Biochemist: What is the target, and where does the binder sit?

Structural biologist: It is a DUF6950 domain-containing protein, possibly just one domain of it. The site spans a helix, a strand and nearby loops, mixing hydrophobic and charged side chains.

Biochemist: The target sequence is MDDLSTFLKAAAGRPFSWAGDGADCLSWLGEWVAVRHGVNPAAQFRSRYATQIAAYRIIAEHGSREALIGAAVAPLGIRRTNAASRGDIALVDAPEGELGAIVTGDFTACIGPGGLRFRRVPILAAWRV

The starting design, an 89-residue minibinder, is MTVKVSKEEAKKILDRIGDAVAAMAILGEGDEEFVKRKRKEIFELFRLLVKMYPSIDIEELEKMFKEAVASGSEFEFFDKLEEILEKSQ

Modelled complex:
Amino acid sequence: MDDLSTFLKAAAGRPFSWAGDGADCLSWLGEWVAVRHGVNPAAQFRSRYATQIAAYRIIAEHGSREALIGAAVAPLGIRRTNAASRGDIALVDAPEGELGAIVTGDFTACIGPGGLRFRRVPILAAWRV
Amino acid sequence: MTVKVSKEEAKKILDRIGDAVAAMAILGEGDEEFVKRKRKEIFELFRLLVKMYPSIDIEELEKMFKEAVASGSEFEFFDKLEEILEKSQ
Repeated sequence: MDDLSTFLKAAAGRPFSWAGDGADCLSWLGEWVAVRHGVNPAAQFRSRYATQIAAYRIIAEHGSREALIGAAVAPLGIRRTNAASRGDIALVDAPEGELGAIVTGDFTACIGPGGLRFRRVPILAAWRV
Repeated sequence: MTVKVSKEEAKKILDRIGDAVAAMAILGEGDEEFVKRKRKEIFELFRLLVKMYPSIDIEELEKMFKEAVASGSEFEFFDKLEEILEKSQ
């Protein structure tokens, strides 16, 4: 089983720590980046995003979820891609709003209050991890 | 008796089927118990779907799914299910 399958399997068994507004998905993306790159780009926000309101403030400081992700991963050399592939991180357009996701193919993997879910929703932005 | 079907409720069931199919296909290798749980979940969702769309032949739907699993074409099955639902509305 490869590193992505191992990571997703662990996520499937994991309890969700607070309401999913997209911020917990972003923290989870940081954990995946850490598997591939050895550094969690979300670690700088660890003490600040324990609540939904705090997560919204971090996003607002960057102007958007896309800008936050881009700024967080840029020091690792992680760049945007127009051709999302398995293992990339993404921002997707779900009915409940913009969510962080990991690309697995036709479906993307998201984490939220109901746990790990596989969704077929439009990709707004992707980064090659 | 004619049952009124909400497009939103049908979409929710379809999304749950898609999630379960994807989870089984992506995470199921080497885990027979997980695959059994996901297959059972999918069959239960098929029954909910047929209650909303009585014209759907549940035996044929289950056969299509079983064949897709055997051939590794679960995502193609899901695409076909979406088409069937579009035609049933």

How much is measured?

Structural biologist: Nothing: these structures and binding effects may be believable, but all are computed predictions. Each step changes the parent, the best binder so far, and is compared with it.

Biochemist: The first step makes D19T, A22M and E74P. What do those residues touch?

Structural biologist: In binder helix 1, D19 packs and forms a salt bridge with target R117 and hydrogen-bonds to target F118's backbone; A22 contacts target F107 and F118. E74, in helix 4, has no steady partner. The design ranks far lower, without a reliable pose, and no single change can be blamed.

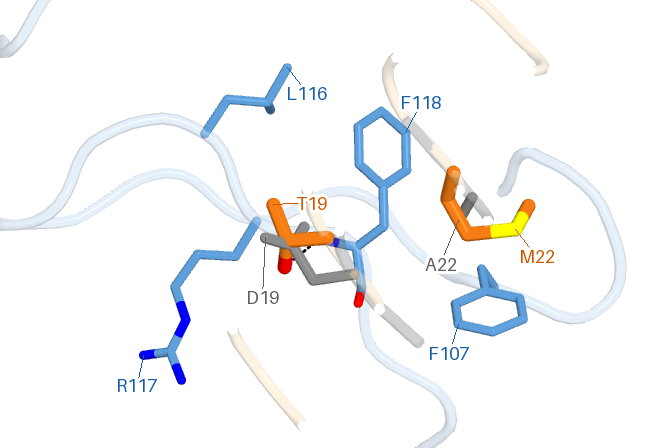
D19T and A22M near target F107, R117 and F118, with old side chains gray, new ones orange and target residues blue. Dashes in these pictures mark polar contacts in a single prediction; the description keeps to bonds found in a majority of the models.

Biochemist: What about A22S, I26V and F75N?

Structural biologist: Like A22, I26 in helix 1 touches target F118, along with T104; F75 in helix 4 rests on target F107. This ranks much lower. S22 and V26 keep only F118, and N75 meets target D106 instead of F107, so lost hydrophobic packing probably hurts.

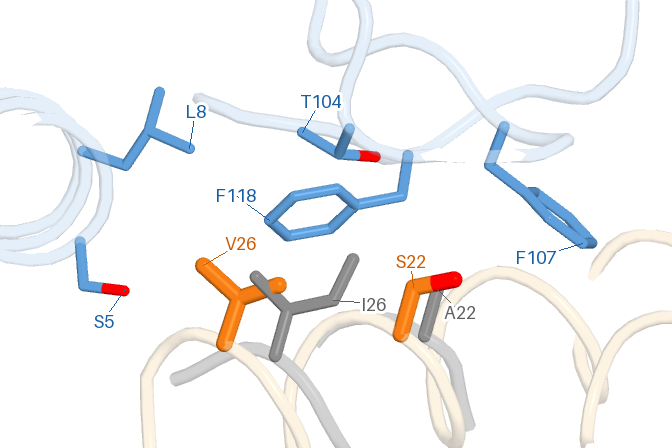
I26V and A22S near target T104, F107 and F118.

Biochemist: And A22M alone?

Structural biologist: Replacing the alanine against the target's two phenylalanines ranks far lower. M22 still touches both, and binder F75 adds target D106. Those contacts don't explain the drop; methionine may be too bulky.

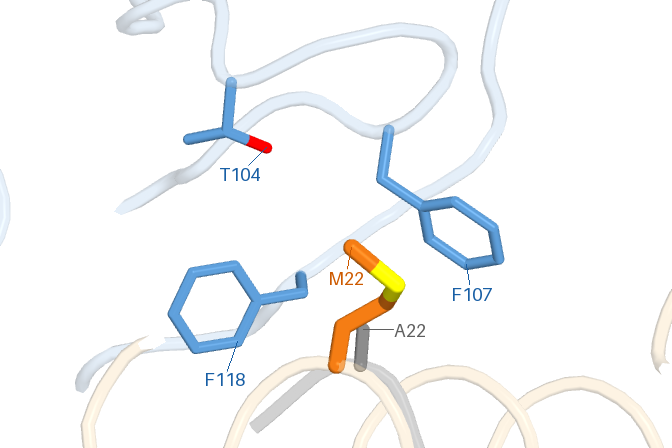
A22M near target T104, F107 and F118.

Biochemist: D19T by itself?

Structural biologist: That removes the acid paired with target R117, and the ranking falls steeply. No dependable pose emerges, suggesting that a short, neutral side chain suits this arginine poorly.

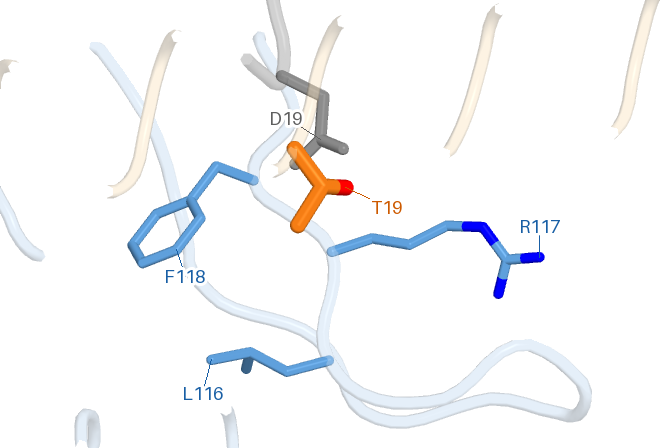
D19T near target L116, R117 and F118.

Biochemist: What does A25I do?

Structural biologist: A25, in helix 1, makes no lasting target contact. The variant ranks lower. I25 makes none either, so contacts offer no explanation; perhaps the branched side chain disturbs the binder's own packing.

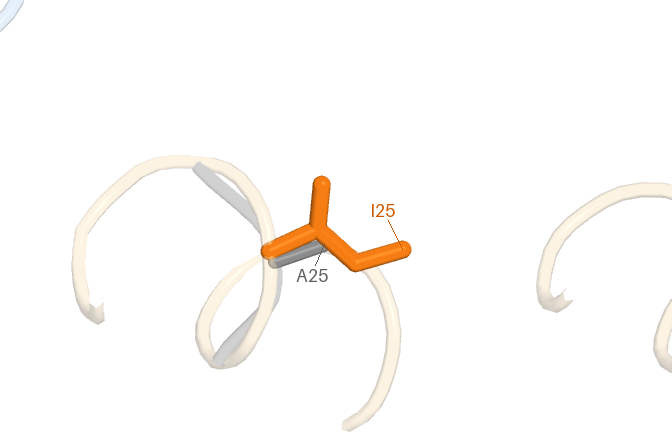
A25I, with no target residue near enough to draw.

Biochemist: Suppose D19T comes with L27I and D31Q?

Structural biologist: Beyond D19's hold on target R117, L27 in helix 1 packs against target L8, K9 and F118, its backbone hydrogen-bonding to K9. Loop residue D31 forms a salt bridge with that lysine. The trio ranks far lower, its placement uncertain. D19T alone could account for that.

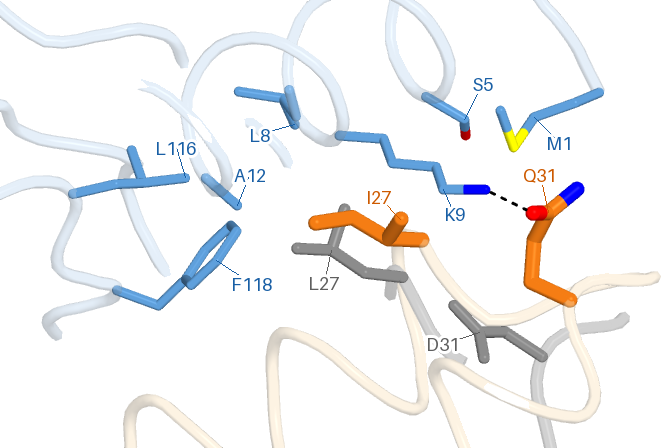
L27I and D31Q near target L8, K9 and F118.

Biochemist: How about R16K, L27F and F75Y?

Structural biologist: R16, in helix 1, has no steady target partner; L27 touches target L8, K9 and F118, and F75 target F107. The result ranks much lower. F27 adds target L116 but loses the backbone hydrogen bond, while Y75 adds target D106. Tyrosine's hydroxyl might fit poorly there, but nothing isolates it.

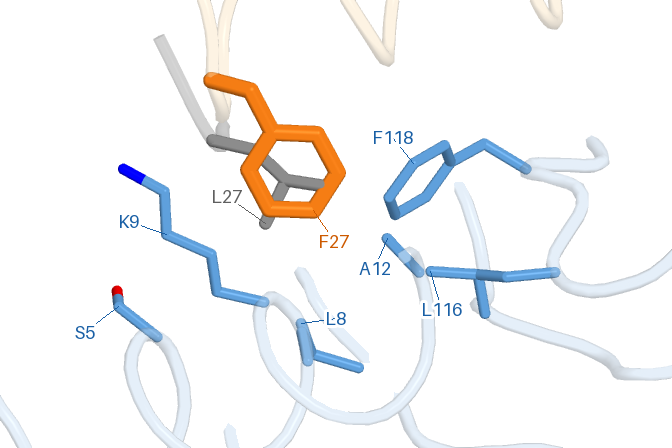
L27F near target L8, K9, L116 and F118.

Biochemist: And G18W, D19M and F78H?

Structural biologist: G18, in helix 1, grazes target F107, D19 pairs with target R117, and F78 in helix 4 lies against target F107 and R120. Down the ranking goes, sharply, with no trustworthy pose. Added bulk, lost charge or poorer ring packing could each contribute.

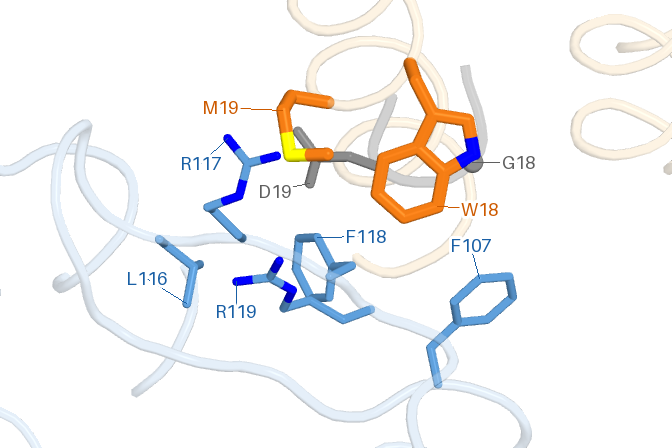
D19M and G18W near target F107, R117 and F118.

Biochemist: What happens with I26E?

Structural biologist: The isoleucine packs against target T104 and F118. The variant ranks higher and becomes the parent. E26 keeps both contacts, adds target L8 and forms a salt bridge with target R86. Glutamate probably suits because its carbon stem packs while its charged tip reaches arginine. At target K9, binder E29 gains a backbone hydrogen bond, while L27's bond and D31's salt bridge disappear.

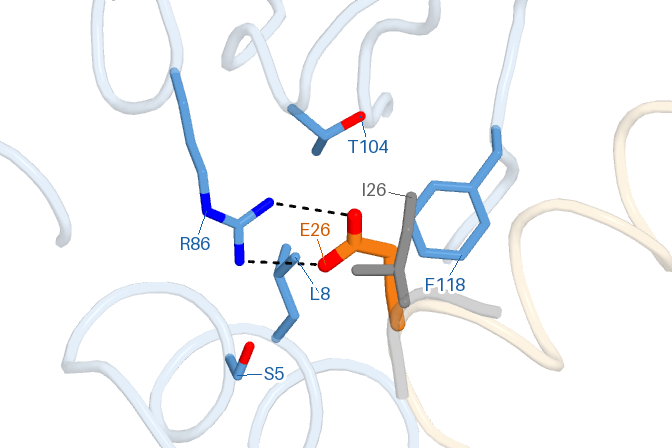
I26E near target L8, R86, T104 and F118.

Biochemist: On that parent, A22L, E29D and E82R?

Structural biologist: A22 sits against target F107 and F118, loop residue E29 bonds through its backbone to target K9, and E82 in helix 4 pairs with target R120. Together they rank far lower, leaving the pose unresolved. Crowding at 22 or repulsion between arginines is plausible.

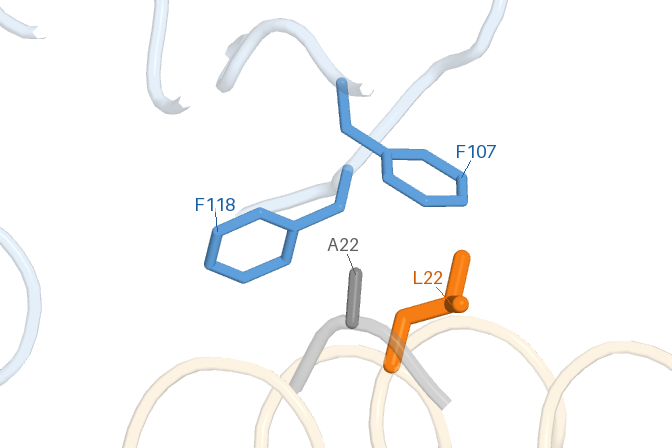
A22L near target F107 and F118.

Biochemist: What of G18T, E26A and F78Y?

Structural biologist: G18 brushes target F107, E26 bridges to target R86 while packing nearby, and F78 contacts target F107 and R120. This combination ranks much lower and has no convincing placement. Alanine cannot reach R86, which may matter, though the changes aren't separated.

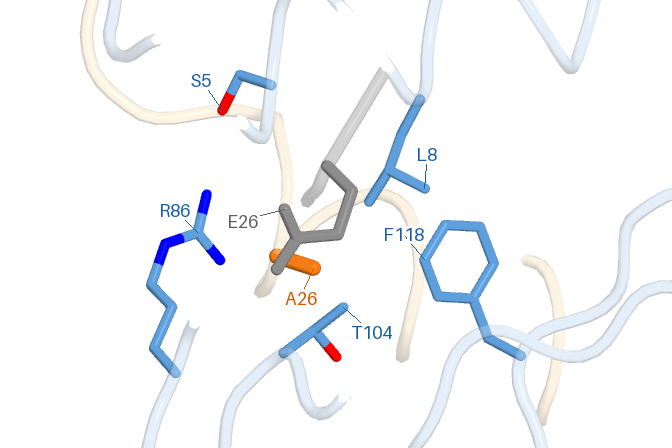
E26A near target L8, R86, T104 and F118.

Biochemist: And D19T alone, with E26 present?

Structural biologist: Here D19 packs on target R117 and bonds to F118's backbone, without a steady salt bridge. The change ranks far lower. T19 keeps both contacts, and binder D15 pairs with target R117 and R119, but E26 leaves target T104 and the backbone bond to target K9 moves from E29 to L27. These contacts don't clearly explain it; aspartate's charge may still matter.

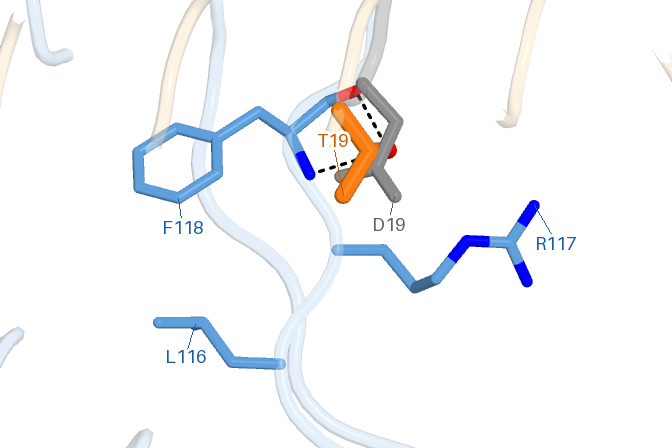
D19T beside target L116, R117 and F118.

Biochemist: What about F78L, D79N and E82R in helix 4?

Structural biologist: F78 packs against target F107 and R120, and both acids form salt bridges with R120. A large fall in rank follows. All three positions lose steady contact and the binder shifts, moving E26 off target F118 and near the like-charged D106. The ring and acids probably anchor this helix together.

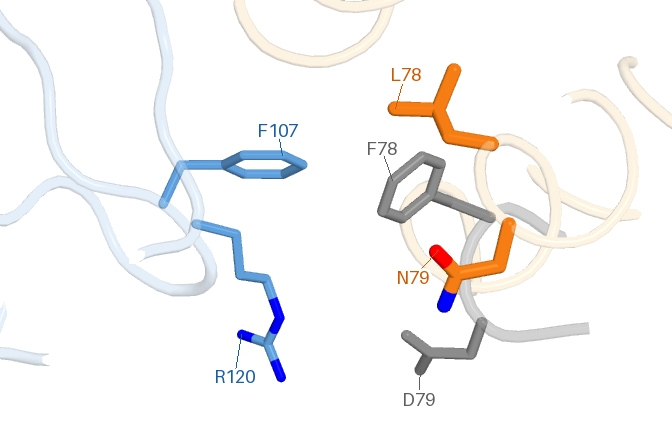
F78L and D79N near target F107 and R120.

Biochemist: And A23D, E26Q and E29I?

Structural biologist: A23, in helix 1, touches target F118; E26 pairs with target R86, and E29's backbone with target K9. The design ranks far lower, with no credible pose. Placing charge against phenylalanine or neutralizing E26 could be responsible.

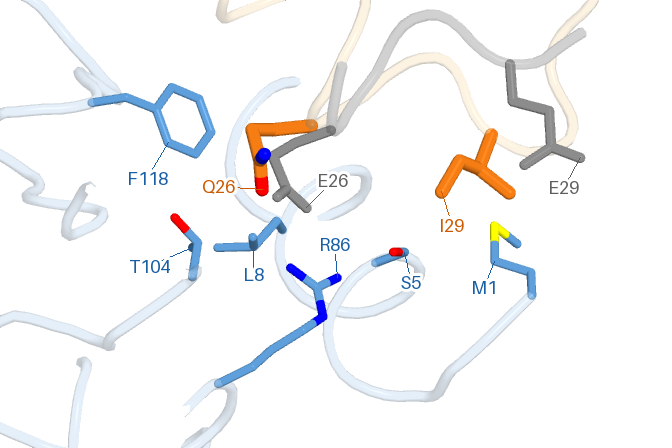
E26Q and E29I near target S5, R86 and F118.

Biochemist: How do L27F, L48R and F78Y fare?

Structural biologist: L27 now contacts target L8, K9, A12, L116 and F118. L48, in helix 2, has no steady target partner, and F78 touches target F107 and R120. This ranks higher, so all three carry forward. F27 keeps all but A12, Y78 keeps both partners, and R48 has none. E26 trades target T104 for S5 and nears target D2, while E29 loses its backbone bond. The rings may fit well, but both also appeared in lower-ranking combinations, so no change earns individual credit.

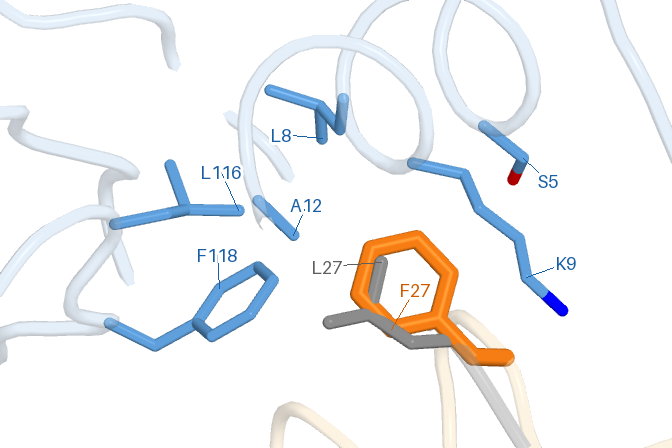
L27F beside target L8, K9, L116 and F118.

Biochemist: From there, D19T, E74P and S88A?

Structural biologist: D19 still holds target R117 and F118's backbone; E74 and S88, in helix 4, lack steady target contacts. The set ranks much lower. T19 retains its contacts, D15 again pairs with target R117 and R119, and E26 gains a backbone bond to target S5. Contacts don't explain the loss, but D19T's history makes it suspect, and proline may strain the helix.

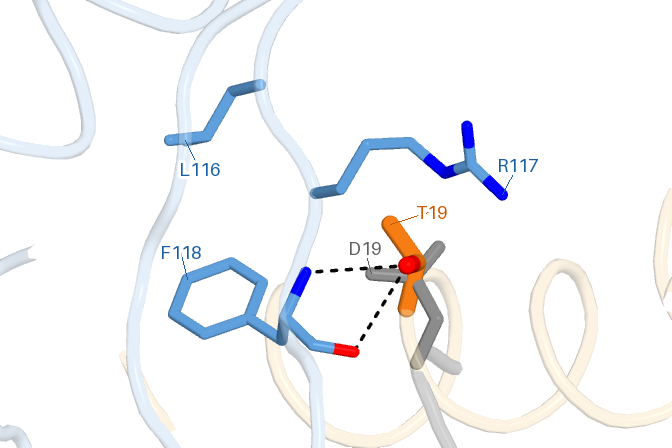
D19T next to target L116, R117 and F118.

Biochemist: Which design is best overall?

Structural biologist: The one carrying I26E, L27F, L48R and F78Y, which ranks higher than the start and has a confidently predicted interface: MTVKVSKEEAKKILDRIGDAVAAMAEFGEGDEEFVKRKRKEIFELFRRLVKMYPSIDIEELEKMFKEAVASGSEFEFYDKLEEILEKSQ

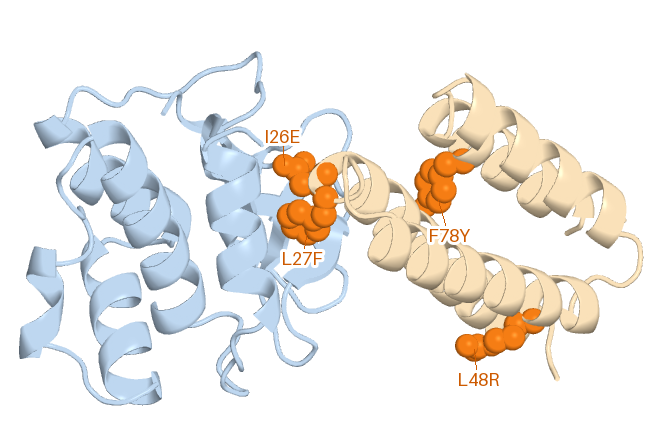
The final complex, target pale blue and binder pale orange, with side chains differing from the start as orange spheres.

Biochemist: So what does this target want?

Structural biologist: In binder helix 1, the predictions favor aspartate at 19 beside target R117, alanines at 22 and 23 against target F118, glutamate at 26 reaching target R86, and a large hydrophobic residue at 27 by target L8 and L116. In helix 4, they favor aromatic rings at 75 and 78 on target F107, and acids at 79 and 82 facing target R120, though those positions change only in combinations. They argue most directly against threonine at 19, methionine at 22 and isoleucine at 25, and more tentatively against stripping away the acids that face the target's arginines.